The target was an SCP2 domain-containing protein from Alphaproteobacteria.

Target sequence: MLWKSRRDEAHMANTKKQMKPSSLARQAEDEIEALIRAALTPDVSLGAKLKFVHEGAGVVFIDGTKKPNVVHRRDEPADCTVHIDPVLNLAIFQQRADRTEAFRQGRIRIVGDVHVVGLLRPIMLRQSNATEDGFRE

Starting antibody Fv, numbered sequentially along VH and VL: VH: QITLKESGPTLVKPTQTLTLTCTVSGFSLSYYLVNWIRQPPGKALEWLGVIDFNGNQNYNAAFMSRLTITKDNSKNQVVLTMNNMDPVDTATYYCARSDGVQPSFYFDYWGQGTLVTVSS VL: DIQMTQSPSSLSASVGDRVTITCKASQDVNVAVAWYQQKPGKAPKLLIYDASTRRTGVPDRFSGSGYGTDFTFTISSLQPEDIATYFCQQDLYTPYTFGQGTKLEIK

Computed backbone of the complex, before any changes:
Amino acid sequence: MLWKSRRDEAHMANTKKQMKPSSLARQAEDEIEALIRAALTPDVSLGAKLKFVHEGAGVVFIDGTKKPNVVHRRDEPADCTVHIDPVLNLAIFQQRADRTEAFRQGRIRIVGDVHVVGLLRPIMLRQSNATEDGFRE
Amino acid sequence: QITLKESGPTLVKPTQTLTLTCTVSGFSLSYYLVNWIRQPPGKALEWLGVIDFNGNQNYNAAFMSRLTITKDNSKNQVVLTMNNMDPVDTATYYCARSDGVQPSFYFDYWGQGTLVTVSS
Amino acid sequence: DIQMTQSPSSLSASVGDRVTITCKASQDVNVAVAWYQQKPGKAPKLLIYDASTRRTGVPDRFSGSGYGTDFTFTISSLQPEDIATYFCQQDLYTPYTFGQGTKLEIK
């Protein structure tokens, strides 16, 4: 399933506030950064450099070689780079879309050491357990 | 139909190098990983390592000094090389599939296994 | 390395019985536990992943539960074809490690 920008509703939604496609992209990127920062508590380490390049927005970069991990928006070299639409990426982080299916559809490109994106799994699972218990039942 | 098949069976002498080839069918090495796992007789399974779809290797630290995993996408093959074999390395060796994009490391399809015997 | 310790190491039960096998991880692995069935001379067969998710095609008499360090695998009504050795596995941290197995037999 692919997420599309909402920018093309301007001529029908005059009475309704519609976010422009670039604003939706930036909002999604901000939410993704917030989710990542919340999961990267000072006692966990990613152990590598992971970068998300978001179409129509910017970069979310995790420098996991530092203690604590550093999250920033500068476009620097990483061990793994994920090219993805930010609205789709947010949907994947929120478990509303499937990353493998999106990859098969050509919507994600992963460059470098793919294991590095897998290092997020234990970190994101720890956050899920601390704030949400969908799996305990 | 998804299949994985290990080469062999193989008899090697102590100190020799083991080479095993896993030939796969029915899935893409662009989306799925082939892991190497072994089972010594009467013992638990041991994960050895994996190569990702971009060619990067992740190994069990206990074996990393003598382990190499390579792949050839055009031949649908993943190759395990393990140096300096010892009789304690006698085991059934499996190649097994996991999701390469998530990624995850539970194994939904396995080869039949190949016996590797290390003795004089 | 995370040790996965199963109990019991062997088990005899009658057809129709409820069978329970436990697995304890030496560290918190969240829900990242899978369960496998292995028959003699055969490769393992994945039954359960993410602690409780049944693989497509696995009968619903097989179930799993647990979180953190304590995990349970259950066969609700044992069938003759369920004779096998069962393993747990954690897939959260490298190296991914397996339990020593529980051999299940029919009385």
């Amino acid at each position: 399933m692919l997420w599309k920008s909402r920018r093309d509703e301007a001529h029908m939604a005059n009475t309704k506030k519609q976010m422009k496609p670039s604003s939706l992209a930036r909002q999604a990127e901000d939410e993704i950064e917030a989710l990542i920062r919340a999961a990267l508590t000072p006692d966990v380490s990613l152990g590598a450099k992971l970068k998300f390049v978001h179409e129509g927005a910017g970069v979310v970069f995790i420098d996991g070689t530092k203690k604590p991990n550093v999250v920033h928006r500068r476009d620097e070299p990483a061990d793994c780079t994920v090219h993805i639409d930010p609205v789709l990426n947010l949907a994947i982080f929120q478990q509303r879309a499937d990353r493998t299916e999106a990859f098969r559809q050509g919507r994600i490109r992963i460059v470098g050491d793919v294991h590095v994106v897998g290092l997020l799994r234990p970190i994101m699972l720890r956050q899920s357990n601390a704030t949400e218990d969908g799996f305990r039942e | 139909q998804i299949t994985l098949k290990e080469s062999g069976p193989t008899l090697v002498k102590p100190t020799q190098t083991l080479t095993l080839t896993c030939t796969v069918s029915g899935f893409s090495l662009s989306y799925y990983l082939v892991n190497w796992i072994r089972q010594p007789p009467g013992k638990a399974l041991e994960w050895l390592g994996v190569i990702d779809f971009n060619g990067n290797q992740n190994y069990n630290a206990a074996f990393m000094s003598r382990l190499t995993i390579t792949k050839d996408n055009s031949k649908n093959q993943v190759v395990l090389t393990m140096n300096n074999m010892d009789p304690v390395d006698t085991a059934t060796y499996y190649c097994a599939r996991s999701d390469g994009v998530q990624p995850s490391f539970y194994f939904d399809y396995w080869g039949q296994g190949t016996l590797v015997t290390v003795s004089s | 390395d995370i040790q996965m310790t199963q109990s019991p190491s062997s088990l005899s039960a009658s057809v129709g019985d409820r069978v329970t096998i436990t697995c304890k991880a030496s560290q918190d692995v969240n829900v990242a536990v899978a369960w496998y069935q292995q028959k003699p001379g055969k490769a393992p067969k994945l039954l359960i992943y993410d602690a409780s998710t049944r693989r497509t095609g696995v009968p619903d008499r097989f179930s799993g539960s647990g979180y953190g360090t304590d995990f349970t695998f259950t066969i609700s009504s044992l069938q003759p074809e369920d004779i096998a050795t069962y393993f747990c596995q954690q897939d959260l941290y490298t190296p991914y490690t397996f339990g020593q197995g529980t051999k299940l037999e029919i009385k």

All structures and outcomes were computed predictions, not assay measurements.

The first variant was VH F53H with VL Y93F. VH F53, in CDR-H2, lay against target F103, I110 and V114, while VL Y93 had no steady contact. With these mutations, the predicted verdict for binding was impairment. VH H53 kept only target F103, and neighbouring CDR-H2 hydrogen bonds to the target backbone disappeared, although VL F93 reached target L119. The smaller, more polar histidine probably suited this hydrophobic patch less well.

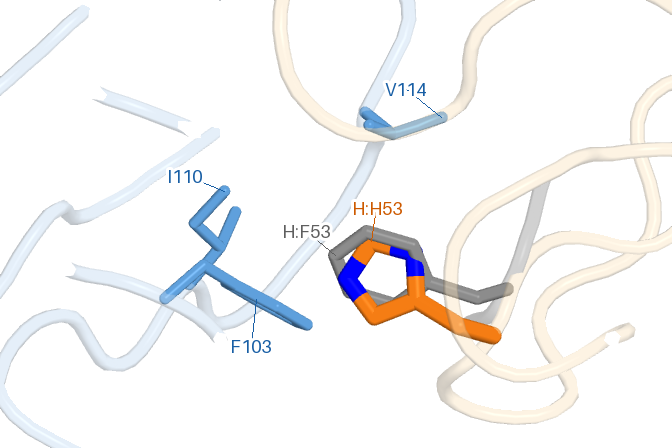
VH F53H beside target F103, I110 and V114, with the old side chain gray, the new one orange and target residues blue. The close-ups each come from a single predicted structure, whose polar contacts are dashed; the text counts only contacts that most of the models share.

Next came VH G100Y with VL Y93V. The CDR-H3 glycine only grazed target V114, and VL Y93 had no regular partner. This variant was predicted to bind far worse than the incumbent, still the starting design. It could not be placed confidently on the target, so contacts offered no explanation. The loop may have needed glycine's small size or flexibility.

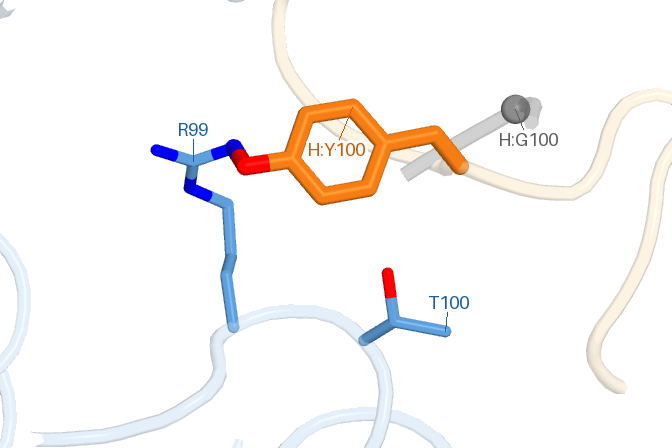
VH G100Y with target R99 and T100.

VH D52E/F53M changed adjacent CDR-H2 residues. VH D52 touched target V114 and hydrogen-bonded to its backbone, despite the like charge of target D113 nearby; VH F53 covered the adjoining hydrophobic patch. Modelled binding was far weaker than the incumbent's. No reliable pose emerged, though lengthening the acid and removing the aromatic ring could have disturbed a close fit.

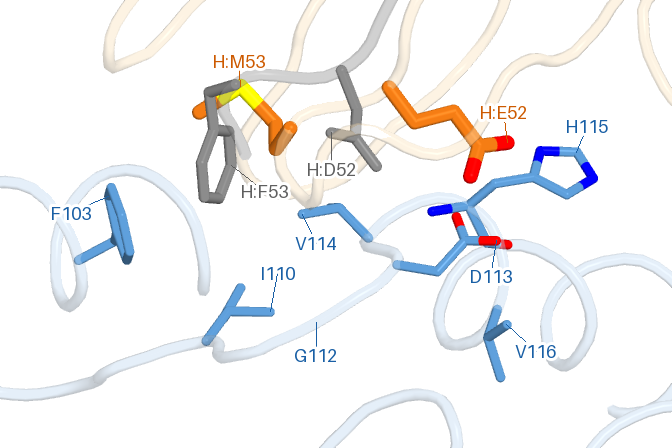
VH D52E/F53M laid onto the earlier design's pose, near target F103, I110, D113 and V114.

VH P103L/S104Q altered CDR-H3, where the proline rested on target V117 and G118 and the serine brushed target R121. Predicted binding improved, and this variant became the incumbent. VH L103 kept the proline's contacts, added target R99 and R121, and made a backbone hydrogen bond to the latter, while VH Q104 stayed peripheral. VL T94 and Y96 also met target H115, though CDR-H2 lost some hydrogen bonds. Leucine's longer reach and free backbone NH plausibly helped, but neither mutation was tested alone.

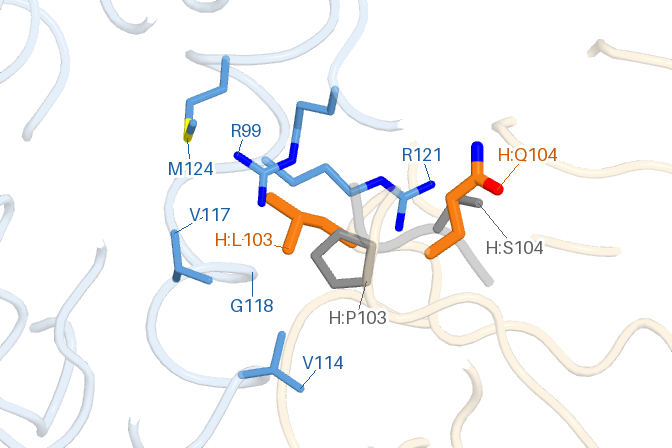
VH P103L/S104Q with target R99, V117, G118 and R121.

VH Y106F was paired with VL D50L. The tyrosine skimmed target R121, with which VL D50, in CDR-L2, formed a salt bridge. Per the model, binding moved sharply downward. VH F106 had no stable contact, and VL L50 scarcely reached target R121 and L125. Removing a countercharge from beside the arginine was a likely cost.

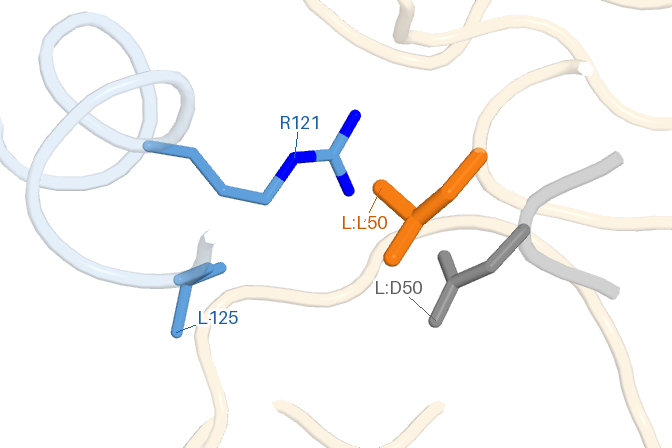
VL D50L with target R121 and L125.

VL D50P/L92D replaced the same salt-bridging aspartate and a CDR-L3 leucine that lay against target P122. The computed verdict was a large impairment. The pose was too uncertain to read contacts from. Losing the salt bridge, constraining CDR-L2 and putting a charge against a nonpolar surface were all possible causes.

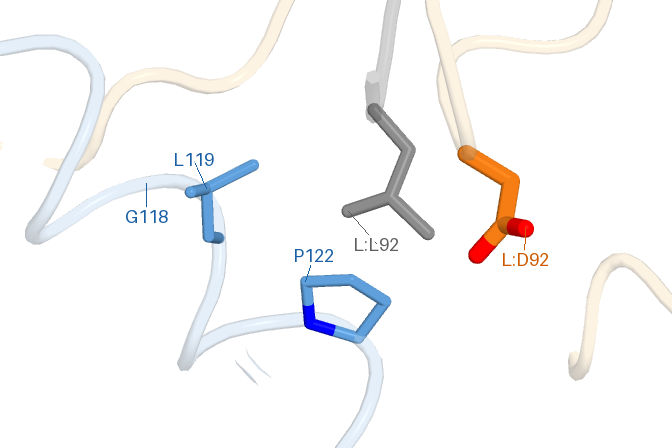
VL L92D with target G118, L119 and P122.

VH N56T came with VL T94Q. VH N56, in CDR-H2, touched target G112 and hydrogen-bonded to its backbone; VL T94, in CDR-L3, leaned on target H115. This variant was predicted to bind better and became the incumbent. VH T56 sat against target loop residues G112 and D113, and VL Q94 added a hydrogen bond to target H115. VH D52 and N54 regained their bonds to the backbone of target V114 and G112. Better seating of CDR-H2, glutamine's longer polar side chain, or both may have contributed.

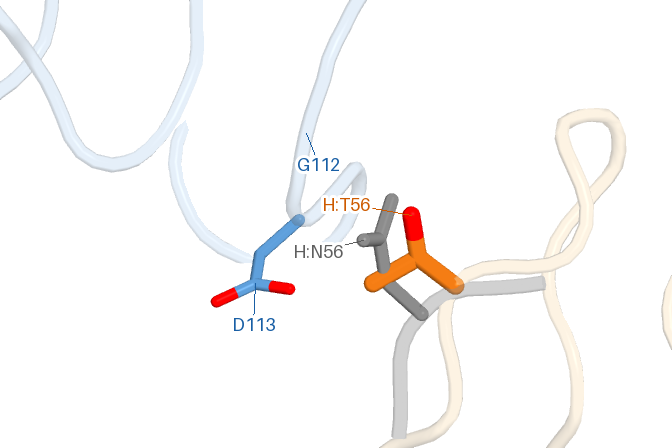
VH N56T with target G112 and D113.

VH G100L with VL Q94L replaced the glycine near target V114 and the glutamine bonded to target H115. The variant was expected to bind much less strongly than the incumbent. The leucines packed against those same residues, but the glutamine's hydrogen bond was gone, as was the one from VH D52 to target V114. Added hydrophobic bulk apparently did not make up for lost polar contacts or possible loop strain.

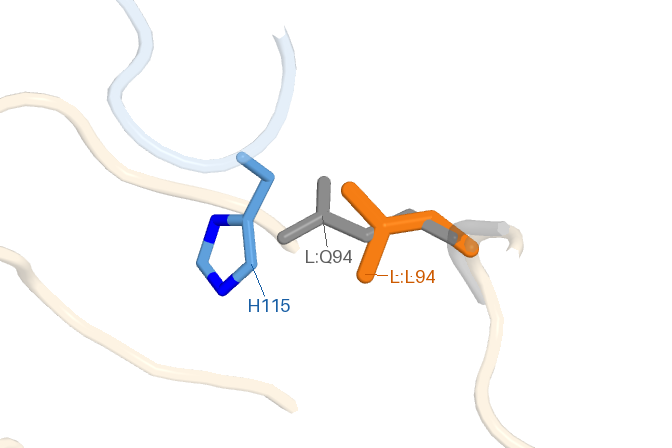
VL Q94L with target H115.

VH Q104D was combined with VL L92F. The glutamine hardly met target R121, while the leucine now contacted target L119 and P122. Predicted binding deteriorated greatly. Yet VH D104 formed a salt bridge with target R121, and VL F92 added target I123 to the leucine's partners. The contacts did not explain the loss.

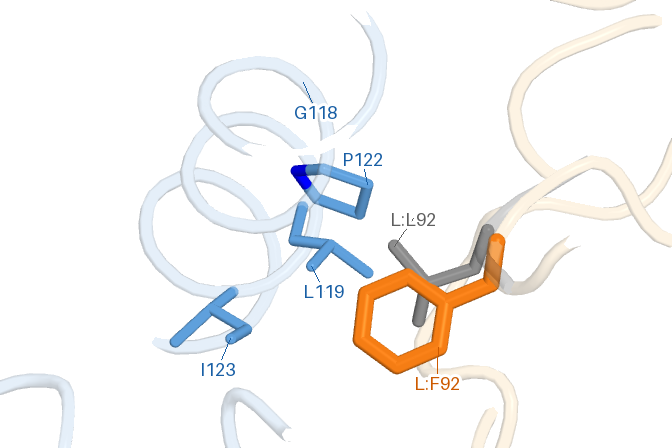
VL L92F with target L119, P122 and I123.

VH Y31F accompanied the reversion VL Q94T. VH Y31, in CDR-H1, lay against target F103 and R104, and VL Q94 hydrogen-bonded to target H115. Modelled binding moved neither appreciably up nor down, and the incumbent stayed. VH F31 kept the same packing, suggesting that the hydroxyl was dispensable. VL T94 lacked the hydrogen bond to target H115, but VL Y96 supplied one, perhaps compensating.

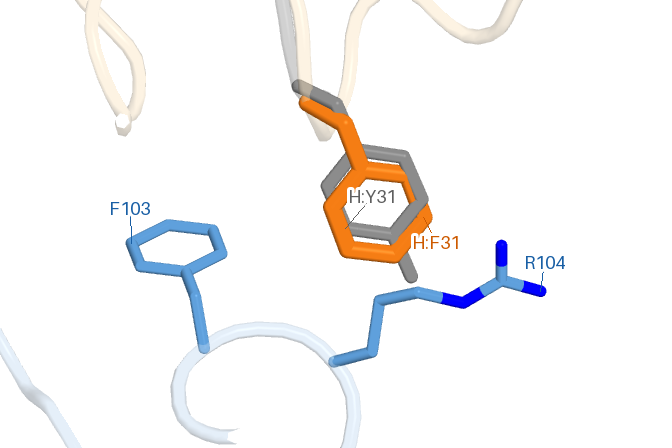
VH Y31F with target F103 and R104.

VH G100I with VL Y96N changed residues in glancing contact with target V114 and H115, respectively. With this pair introduced, the predicted verdict was impairment. VH I100 packed against target V114, H115 and V117, while VL N96 had no lasting contact. VH T56, N58 and L103 lost interactions with target G112, D113 and G118, respectively. As with the other replacements of this glycine, bulk may have disturbed the surrounding fit.

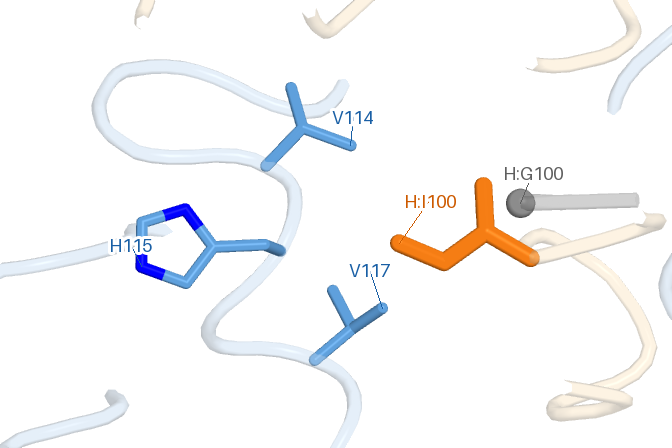
VH G100I with target V114, H115 and V117.

The reversion VH T56N was tried with VL D50W. The threonine rested on target G112 and D113; the aspartate by now only brushed target R121 and L125. This variant was computed to bind far worse. VH N56 hydrogen-bonded to the backbone of target G112, VL W50 pressed against target R121 and L125, and VH F105 lost target V114. A negative charge near the arginine may have mattered even without a steady salt bridge, although the reversion could also have cost something.

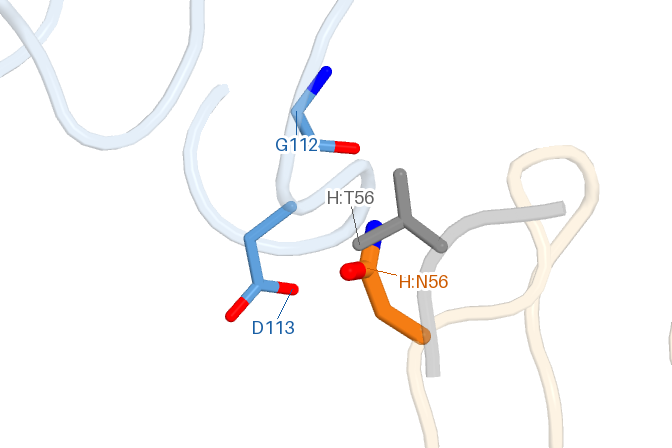
VH T56N with target G112 and D113.

VH L33Y with VL N30G altered CDR-H1 and CDR-L1. The leucine grazed target V114, and the asparagine lay against target P122. The variant was predicted to bind less strongly than the incumbent. VH Y33 gained no contact, VL G30 hardly reached target P122, and VH D52 lost its hold on target V114. Tyrosine may have crowded CDR-H2 while glycine gave up useful packing.

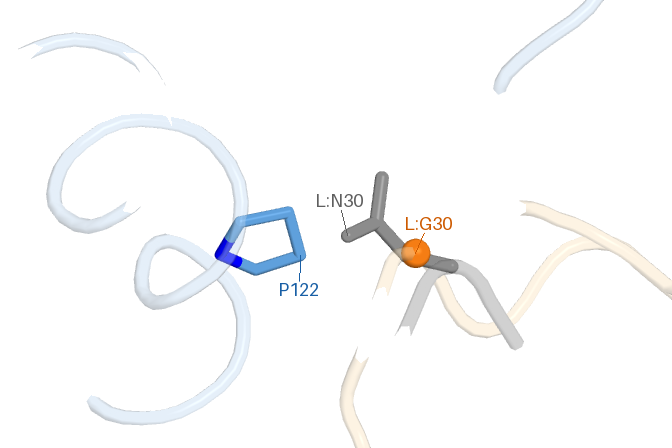
VL N30G with target P122.

VH S30T/L33G changed CDR-H1 residues that only skimmed target F103 and V114, respectively. Predicted binding improved over the incumbent, and both mutations were kept. VH T30 remained marginal and VH G33 had no steady contact, while VH D52 lost its hydrogen bond to target V114 and VH V101 its packing on target R99. These contacts did not account for the gain; an effect on loop shape was possible.

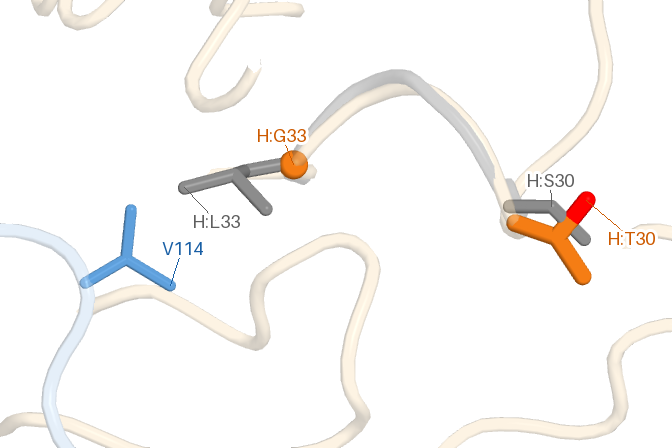
VH S30T/L33G with target V114.

This last variant was the best overall, predicted to bind far better than the start and with a confidently modelled interface. It carried VH S30T/L33G/N56T/P103L/S104Q and VL T94Q.

Final sequence: VH: QITLKESGPTLVKPTQTLTLTCTVSGFSLTYYGVNWIRQPPGKALEWLGVIDFNGTQNYNAAFMSRLTITKDNSKNQVVLTMNNMDPVDTATYYCARSDGVQLQFYFDYWGQGTLVTVSS VL: DIQMTQSPSSLSASVGDRVTITCKASQDVNVAVAWYQQKPGKAPKLLIYDASTRRTGVPDRFSGSGYGTDFTFTISSLQPEDIATYFCQQDLYQPYTFGQGTKLEIK

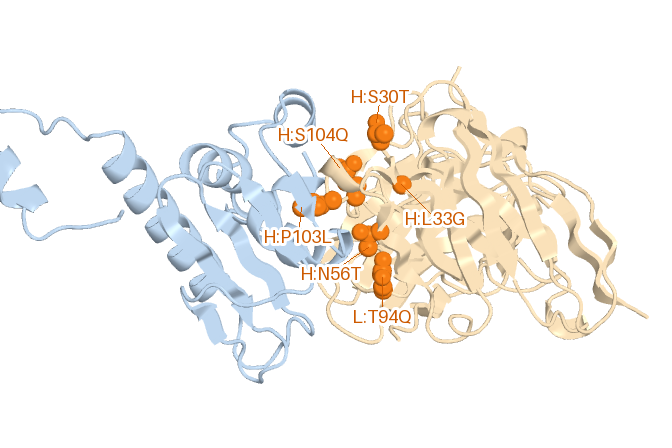
The final complex, with the target pale blue, the binder pale orange and side chains that differ from the start as orange spheres.

Because mutations came in pairs, preferences at single positions remained inferences. The predictions favored aromatic rings at VH 31 and 53 against target F103, with tyrosine or phenylalanine at 31 and phenylalanine at 53. Along target I110 to H115, they favored short polar side chains: VH D52, N54, T56 and N58. Target H115 also suited a hydrogen-bonding partner in CDR-L3, either VL Q94 or Y96. The helical surface around target V117 to P122 was best served by leucines at VH 103 and VL 92, with VL N30 beside target P122 and acidic VL D50 and D91 near target R121, the latter acid keeping its salt bridge.

The predictions disfavored variants that put bulk at VH G100 or tyrosine at VH 33, or that replaced VH F53, VL D50 or VL L92, even when the new side chain made additional contacts.